# Fitting a helical minibinder to CowN

The binder covers a mostly helical surface on CowN, the N(2)-fixation sustaining protein of Dechloromonas aromatica. The patch mixes aromatic rings with polar and charged side chains, and includes cysteines from nearby loops.

Target sequence: MPQDCACRKTDRYVSFQDIDCTGNARRLMEHLDRQLSIPGRSTAFWEYFAKKRAGSAAAKPDDLFLIHSNINQFREFFEQWNDSDALSLLLQIEEECC

Starting binder, 83 residues: NSPAEDERQKQAHYRLMRRRLRELRRRARRLGSKRLMRIYRYLKGVYENTVDFGAMPGGFSAASVRRNYAGFERRYRRMVRSN

The two are predicted to dock like this:
Amino acid sequence: MPQDCACRKTDRYVSFQDIDCTGNARRLMEHLDRQLSIPGRSTAFWEYFAKKRAGSAAAKPDDLFLIHSNINQFREFFEQWNDSDALSLLLQIEEECC
Amino acid sequence: NSPAEDERQKQAHYRLMRRRLRELRRRARRLGSKRLMRIYRYLKGVYENTVDFGAMPGGFSAASVRRNYAGFERRYRRMVRSN
Repeated sequence: MPQDCACRKTDRYVSFQDIDCTGNARRLMEHLDRQLSIPGRSTAFWEYFAKKRAGSAAAKPDDLFLIHSNINQFREFFEQWNDSDALSLLLQIEEECC
Repeated sequence: NSPAEDERQKQAHYRLMRRRLRELRRRARRLGSKRLMRIYRYLKGVYENTVDFGAMPGGFSAASVRRNYAGFERRYRRMVRSN
């Protein structure tokens, strides 16, 4: 999928970017899951988030939409627990996969 | 804020997002723009997520909804109104 972000402008000389937005979203969720596996780090918000992410068989939400829709919560959470790799990945997703 | 005022503030922000979505949908249909329709579907998802977490006990406060509205509005301006 040469154009993964709708916020990018496309002219008649379409520039294809090899950005793995789905993979980056999955990797960010892996960081989240790792942090939440540590006792005391989950909250009611993250418990409900996990329920929404699991969805139903017919309607599983897209990870990228979940990240963008809750980006402030992700940022605050990774800042709280000093996960600098996750914060860098979050910034990359925000800039490249809007 | 009281629970009632908190809920009123959330609903005010939801109305602002809905107005943006209606404007975008109408523009996308008028122009026949597949790009604008993709942006519409994306921002509609962000809106629906905000409402869902805002309705959850222990979920978004009115302040959190306001911050998510600010992010929604910034993305709308970047994706729809700027190059």

All structures here are computed, and every effect reflects how a model rates the predicted interface, not a measurement. Each round makes replacements in the parent, meaning the best design so far. Replacements always refer to the binder, and target residues are marked as such.

## Round 1: I39->F + R67->Q

Q: The starting binder has no reliable placement on CowN, so its contacts are unknown. What follows from an aromatic ring at 39 in helix 2 and a neutral amide at 67 in helix 3?

A: Predicted binding is essentially unchanged, and the parent stays. The placement remains too uncertain to interpret.

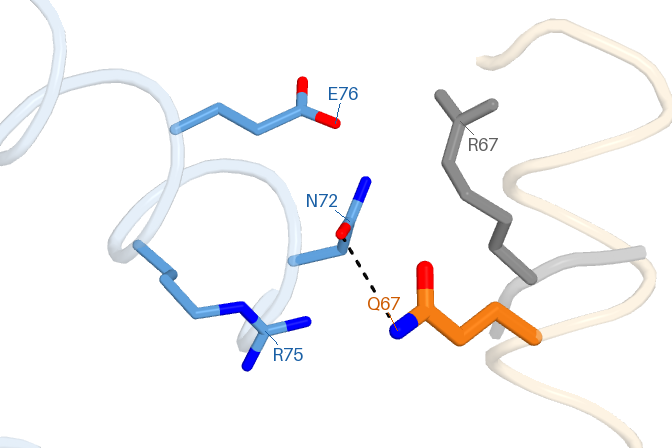
R67->Q is shown with the old side chain gray, the new one orange, and target N72, R75 and E76 blue. The close-ups each come from a single predicted structure, whose polar contacts are dashed; the description keeps to bonds found in a majority of the models.

## Round 2: R67->M + N68->Y

Q: What happens when these polar neighbours in helix 3, with no defined partners, become more hydrophobic?

A: Computed binding goes down, and both replacements are dropped. This stretch may need polar groups, though there is no dependable structure to confirm it.

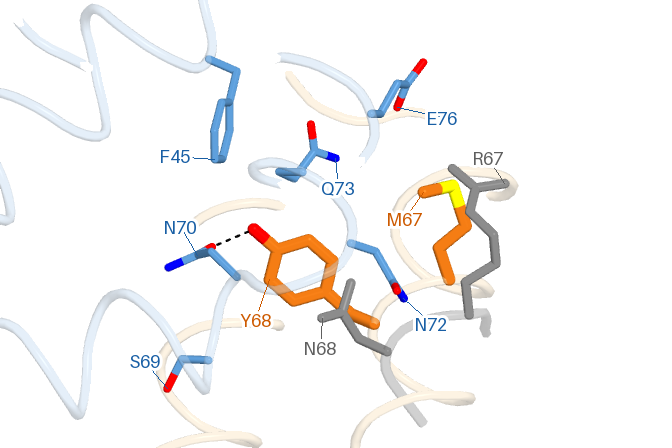
R67->M + N68->Y appears with target F45, S69, N70, N72, Q73 and E76.

## Round 3: G58->S + N83->Y

Q: Neither the loop residue G58 nor the terminal N83 has known contacts. Does enlarging them matter?

A: Predicted binding holds about level, so the parent is kept. The model still cannot settle where the binder sits.

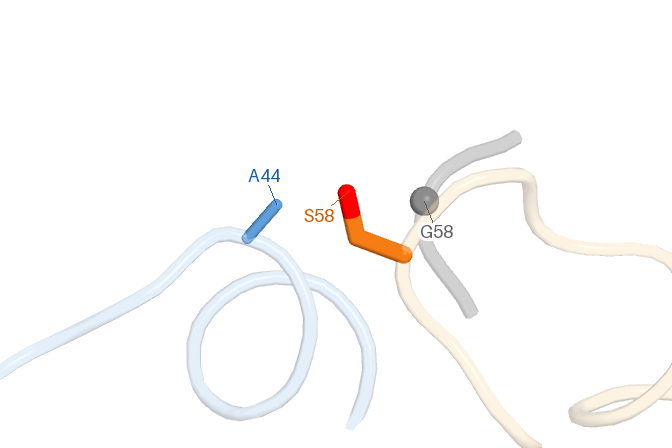
G58->S is drawn with target A44.

## Round 4: R35->K + R78->K

Q: These arginines in helices 2 and 3 have no assignable partners. What does lysine do, with the same charge on a smaller head group?

A: Predicted binding is slightly improved, and this variant becomes the parent. Contacts can now be read: K78 grazes target C98, while K35 has no consistent partner. So little contact does not explain the gain.

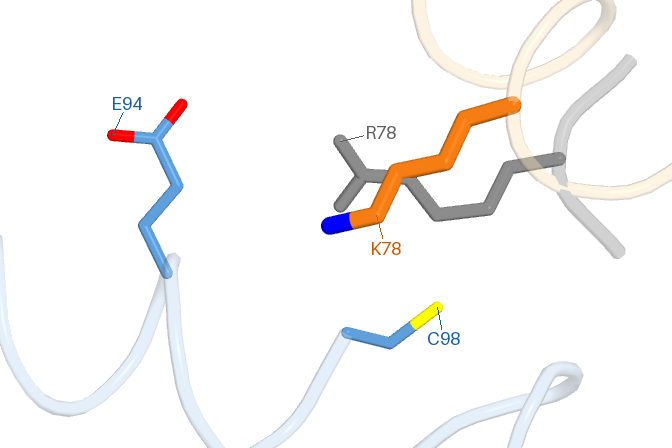
R78->K is shown with target E94 and C98.

## Round 5: G45->Q + R75->Y

Q: G45 in helix 2 brushes target F65, and binder R75 in helix 3 hydrogen-bonds to the backbone of target H68. How do glutamine and tyrosine fare?

A: Predicted binding is weaker, and the parent stands. The binder loses its defined position. Glutamine may crowd the target ring, or tyrosine may miss the backbone bond, but the effects cannot be separated.

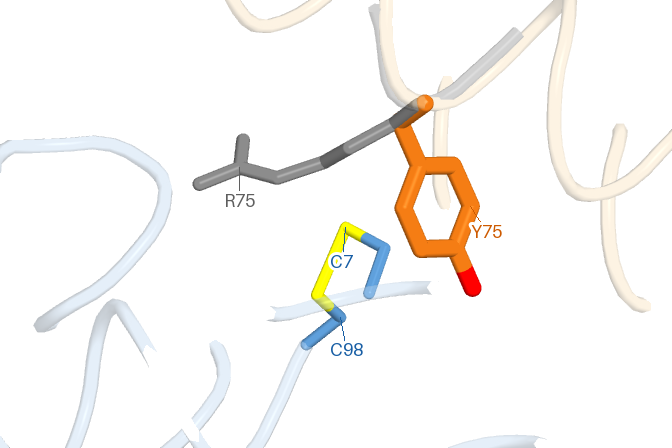
R75->Y appears with target C7 and C98, the old binder overlaid on the new pose.

## Round 6: G58->Y + R67->K + M79->F

Q: Loop residue G58 lightly touches target A44 and F45. In helix 3, R67 forms a salt bridge with target E76 and a backbone hydrogen bond to target N72, while M79 rests on target C98. What do two rings and a lysine change?

A: Computed binding barely moves, and nothing is carried forward. Lysine could preserve the charge pairing, but the placement is too doubtful to tell.

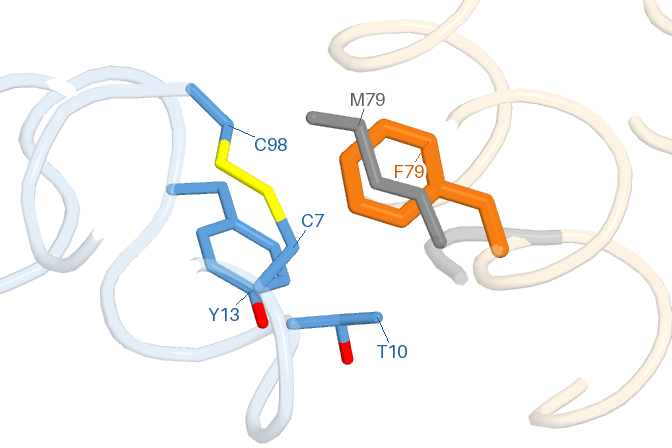
M79->F is drawn with target C7, T10, Y13 and C98, the old binder laid over the new pose.

## Round 7: D52->L + F60->Q + N68->R

Q: D52 in helix 2 lies against target Y48, hydrogen-bonds to it and pairs with target K52. Loop residue F60 meets target F45 and Q73, and N68 in helix 3 hydrogen-bonds to that same Q73. What if all three change character?

A: Predicted binding is reduced, leaving the parent in place. No clear arrangement emerges. Plausible costs are the lost negative charge, the lost ring and a long cation in place of a compact amide.

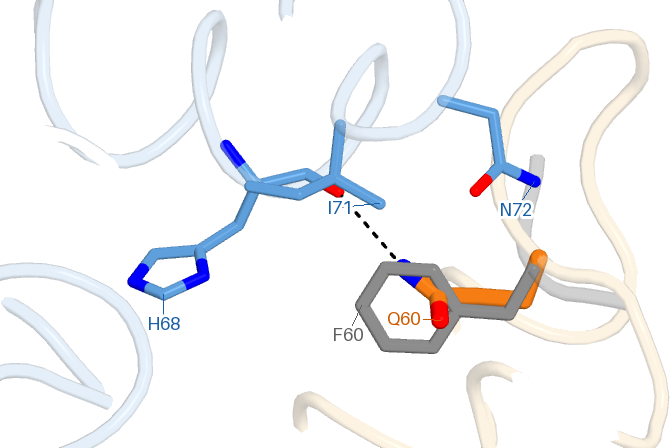
F60->Q is shown with target H68, I71 and N72, the old binder superimposed on the new pose.

## Round 8: P3->D + E23->R + I39->Q

Q: P3 and E23 in helix 1 and I39 in helix 2 make no lasting contact with CowN. Does their charge or polarity count?

A: Predicted binding is about the same, and the parent remains. The new side chains also lack steady partners. Elsewhere, binder Y42 gains a hydrogen bond to target H68 while binder M56 leaves target A44, changes that may offset each other.

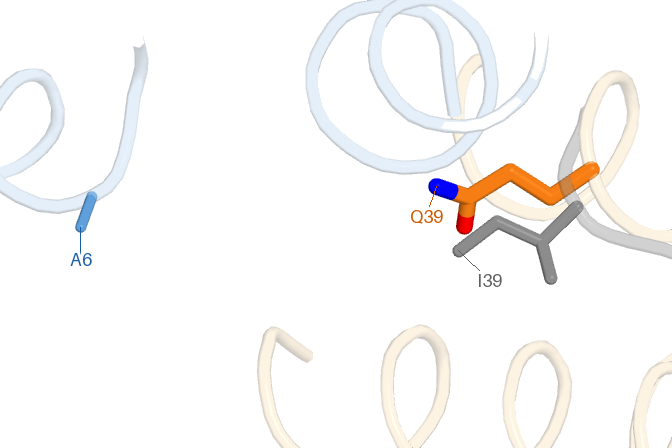
I39->Q appears with target A6.

## Round 9: N49->S + R67->L

Q: N49 in helix 2 sits against target S69 and hydrogen-bonds to its backbone, as well as to target K52 and N70. Binder R67 engages target N72 and E76. What comes of serine and leucine here?

A: Computed binding falls, and the pair is discarded. The pose becomes uncertain. Serine is probably too short to reproduce the amide's bonds, and leucine cannot form a salt bridge, so either could be responsible.

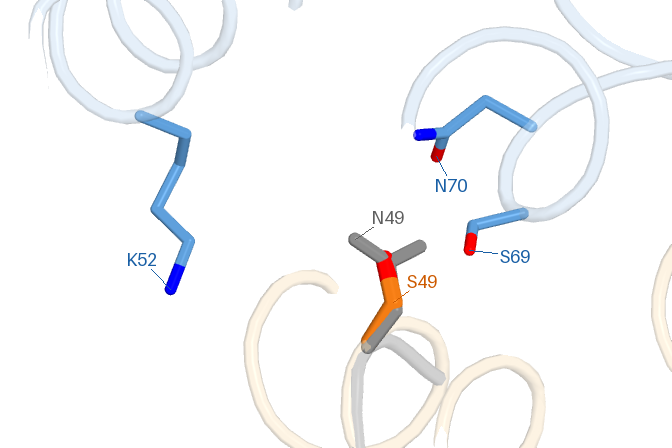
N49->S is drawn with target K52, S69 and N70.

## Round 10: R20->E + M79->A

Q: R20 in helix 1 has no regular partner, while M79 leans on target C98. What is the effect of reversing the first one's charge and trimming the second?

A: There is little change in predicted binding, and the parent is retained. The methionine's packing seems dispensable, although this variant cannot be placed reliably.

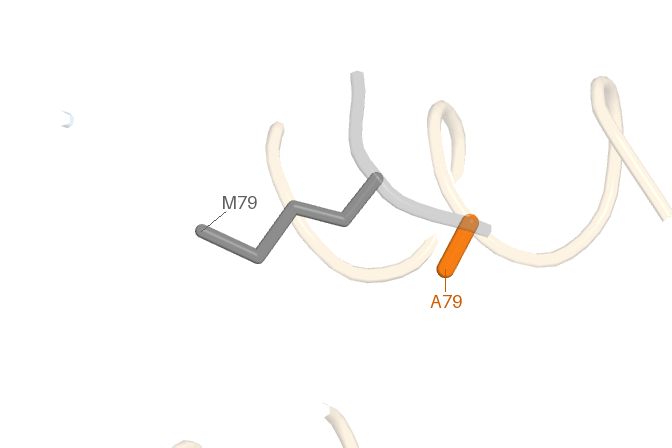
M79->A is shown with the old binder overlaid on the new pose and no target residue near enough to draw.

## Round 11: G45->A + N68->Q

Q: G45 just reaches target F65, and N68 hydrogen-bonds to target Q73. How does the binder respond to one more carbon at each position?

A: Weaker predicted binding results, so neither replacement is kept. Small additions might disturb a close fit, but without a trustworthy pose the cause stays open.

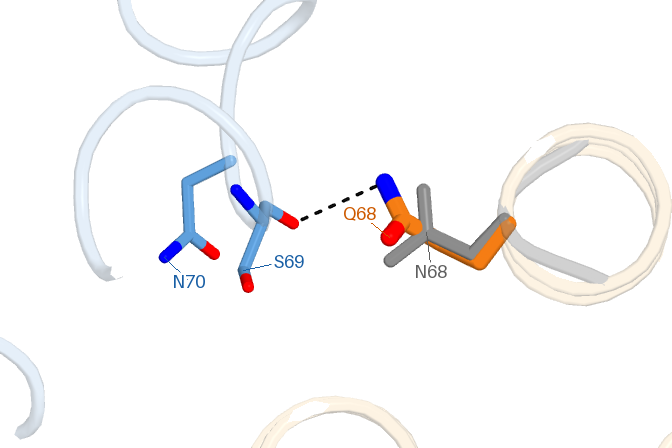
N68->Q appears with target S69 and N70, the old binder laid over the new pose.

## Round 12: E5->D + E23->R + G45->A

Q: E5 and E23 in helix 1 have no stable target contacts, and G45 skims target F65. How does alanine at 45 do in this company?

A: Computed binding stays roughly level, and the parent holds. A45 packs against target F65. Binder K35 gains packing and a hydrogen bond with target Y13, and binder R38 pairs with target D4, all without a net benefit. Alanine alone therefore seems insufficient to explain round 11.

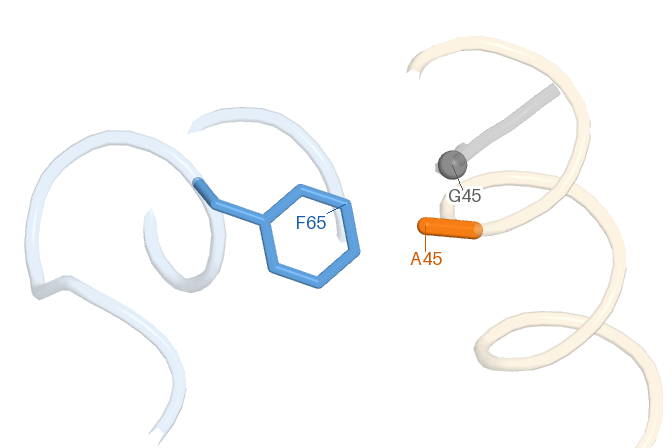
G45->A is shown with target F65.

## Round 13: R41->Q + F60->M

Q: R41 in helix 2 has no persistent partner, while F60 lies against target F45 and Q73. What follows from removing the charge and exchanging the ring for a flexible chain?

A: Predicted binding is far stronger, making this the new parent. Q41 only grazes target F65, and M60 only grazes target Q73, but the binder shifts. Its R38 and I39 now pack against target C98, with R38 also hydrogen-bonding to that residue's backbone. Binder N49 loses packing with target S69, as does binder F53 with target F49 and K52. The gain may come from this reseating, though neither replacement is tested alone.

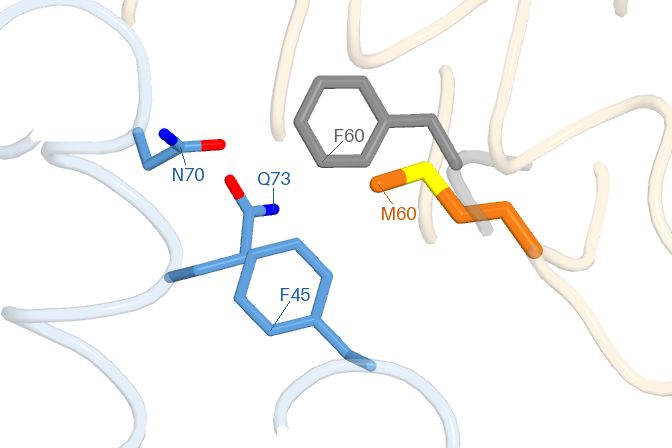
F60->M is drawn with target F45, N70 and Q73.

## Round 14: Q41->E + V46->S + D52->E

Q: Along helix 2, Q41 brushes target F65, V46 rests on target S69, and D52 packs and hydrogen-bonds with target Y48. What do two glutamates and a serine bring?

A: Predicted binding is effectively unchanged, and the parent stays. Those contacts persist, and E52 adds a salt bridge to target K52. Binder R38 picks up target T10 and R12, binder R74 moves away from the like charge of target R75, and binder I39 loses target C98. Gains and losses may cancel.

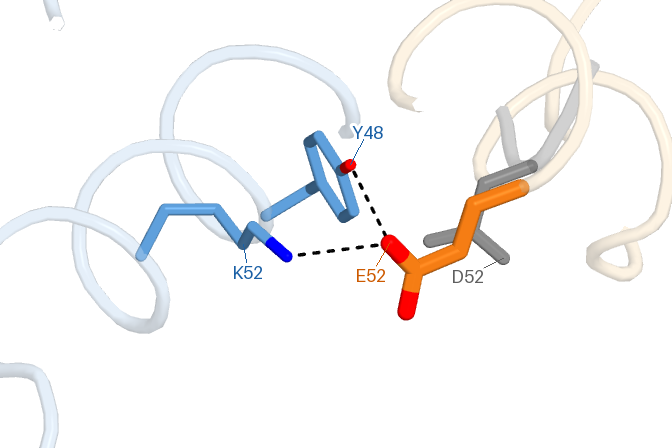
D52->E appears with target Y48 and K52.

## Round 15: K35->V + R38->Y + Y42->W

Q: In helix 2, K35 lies on target A6 and C7, R38 holds target C98, and Y42 fits against target F65, H68 and C98. How does a more hydrophobic set perform?

A: Computed binding drops sharply, and the set is rejected. The pose shifts, with V35 touching target C7. Y38 contacts target P2, Q3, C7 and C98, but its hydrogen bond goes to the backbone of Q3. W42 meets target L64, F65 and H68 and misses C98.

Further along, binder N49 loses its hydrogen bonds to target Y48 and the S69 backbone. The bulkier rings may push helix 2 out of register, at a cost that new packing does not repay.

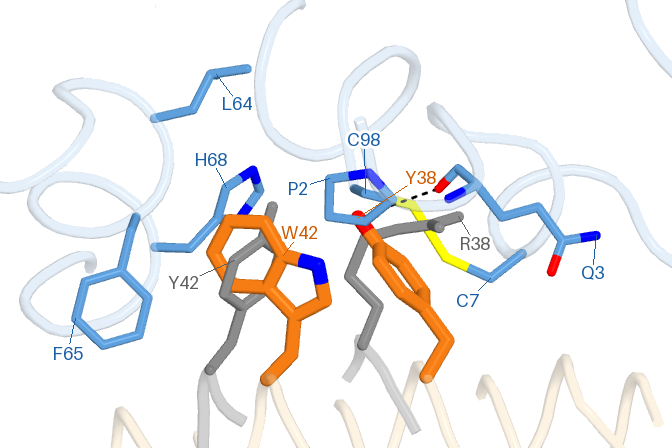
R38->Y + Y42->W is shown with target P2, Q3, C7, L64, F65, H68 and C98.

## Round 16: K34->P + D52->E + M60->F

Q: K34 in helix 2 has no steady partner, D52 engages target Y48, and M60 skims target Q73. What happens with proline, a longer acid and the original ring?

A: Computed binding goes up, and all three replacements enter the parent. E52 keeps its hold on target Y48 and reaches target K52 for a salt bridge, while F60 packs against target F45 and Q73. Both plausibly help, and proline may stiffen the start of the helix. None earns sole credit, especially as the same salt bridge comes with no net gain in round 14.

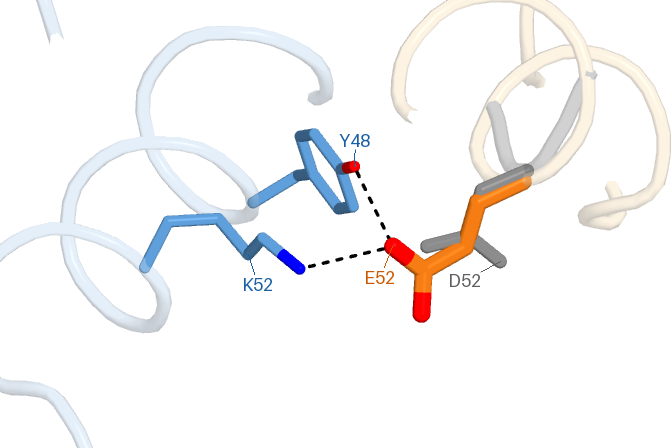
D52->E is drawn alongside target Y48 and K52.

## Round 17: R75->T + S82->F

Q: In helix 3, binder R75 packs and hydrogen-bonds with target H68, while S82 has no regular contact. What if the first shrinks and the second grows?

A: Predicted binding hardly differs, so the parent is kept. T75 grazes target E94, F82 finds no lasting partner, and binder K35 lets go of target C7. The lost contacts appear to contribute little.

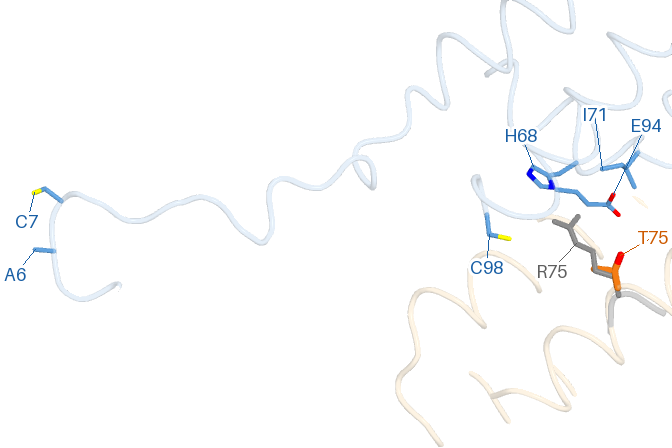
R75->T appears with target A6, C7, H68, I71, E94 and C98.

## Round 18: G54->S + N68->Q

Q: G54 in helix 2 makes no consistent contact, and N68 hydrogen-bonds to target N72 and Q73. What do a serine and a longer amide do?

A: Computed binding remains about level, and the parent stands. S54 has no steady partner, and Q68 keeps the bonds to target N72 and Q73, suggesting that either amide can serve in this parent. Binder N49 gains packing with target Y48. Binder K35 loses its hydrogen bond to target C7, while binder I39 and F60 lose target C98 and F45, respectively.

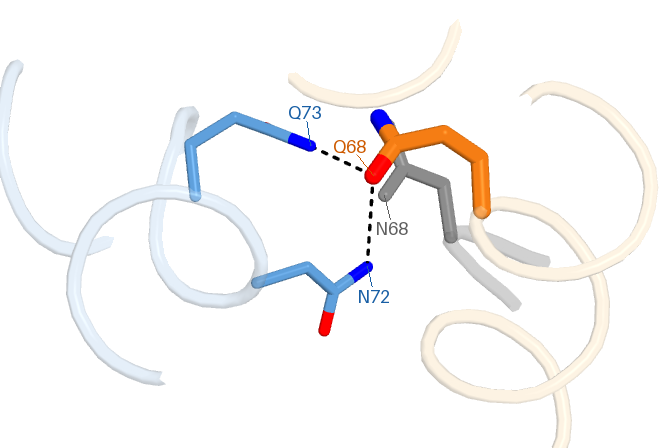
N68->Q is shown with target N72 and Q73.

## The resulting design: K34->P + R35->K + R41->Q + D52->E + R78->K

The best design comes from round 16 and has far stronger predicted binding than the start. It builds on rounds 4 and 13, with position 60 back at phenylalanine.

Final sequence: NSPAEDERQKQAHYRLMRRRLRELRRRARRLGSPKLMRIYQYLKGVYENTVEFGAMPGGFSAASVRRNYAGFERRYRKMVRSN

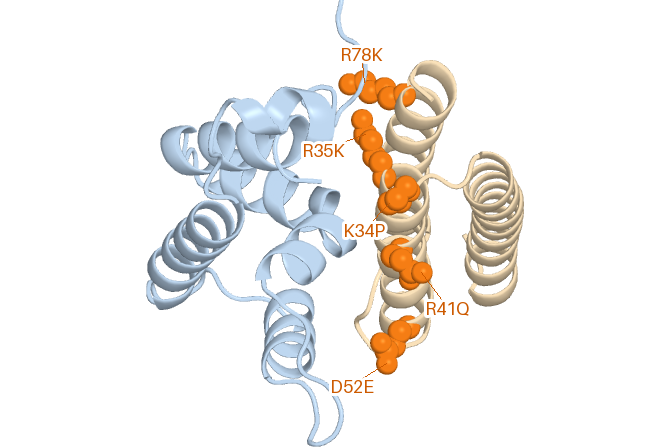
The whole final complex shows the target pale blue, the binder pale orange, and side chains that differ from the start as orange spheres.

## What CowN wants from a binder

The predictions favor an interface carried mainly by binder helix 2. At one end, R38 bonds to the backbone of target C98, and Y42 fits against target F65, H68 and C98. In the middle, glycine or alanine suits position 45, and the N49 amide links target Y48, S69 and N70. At the other end, glutamate at 52 meets target Y48 and K52, while the hydrophobic F53, M56 and F60 cover the patch around target F45 and Y48. Neutral glutamine at 41 accompanies the largest predicted gain, despite making little contact.

Binder helix 3 supplies polar support, with an amide at 68 for target N72 and Q73, and a positive charge at 67 for target E76. The tested positions in helix 1 and near the binder's C-terminus seem tolerant.

The predictions disfavor combinations that put larger rings at 38 and 42, shorten 49, make 52 or 67 hydrophobic, or place tyrosine or arginine at 68. Because replacements come in groups, each preference is an inference. Extra contacts alone do not reliably raise computed binding, and preserving the polar contacts along helix 2 appears to matter more.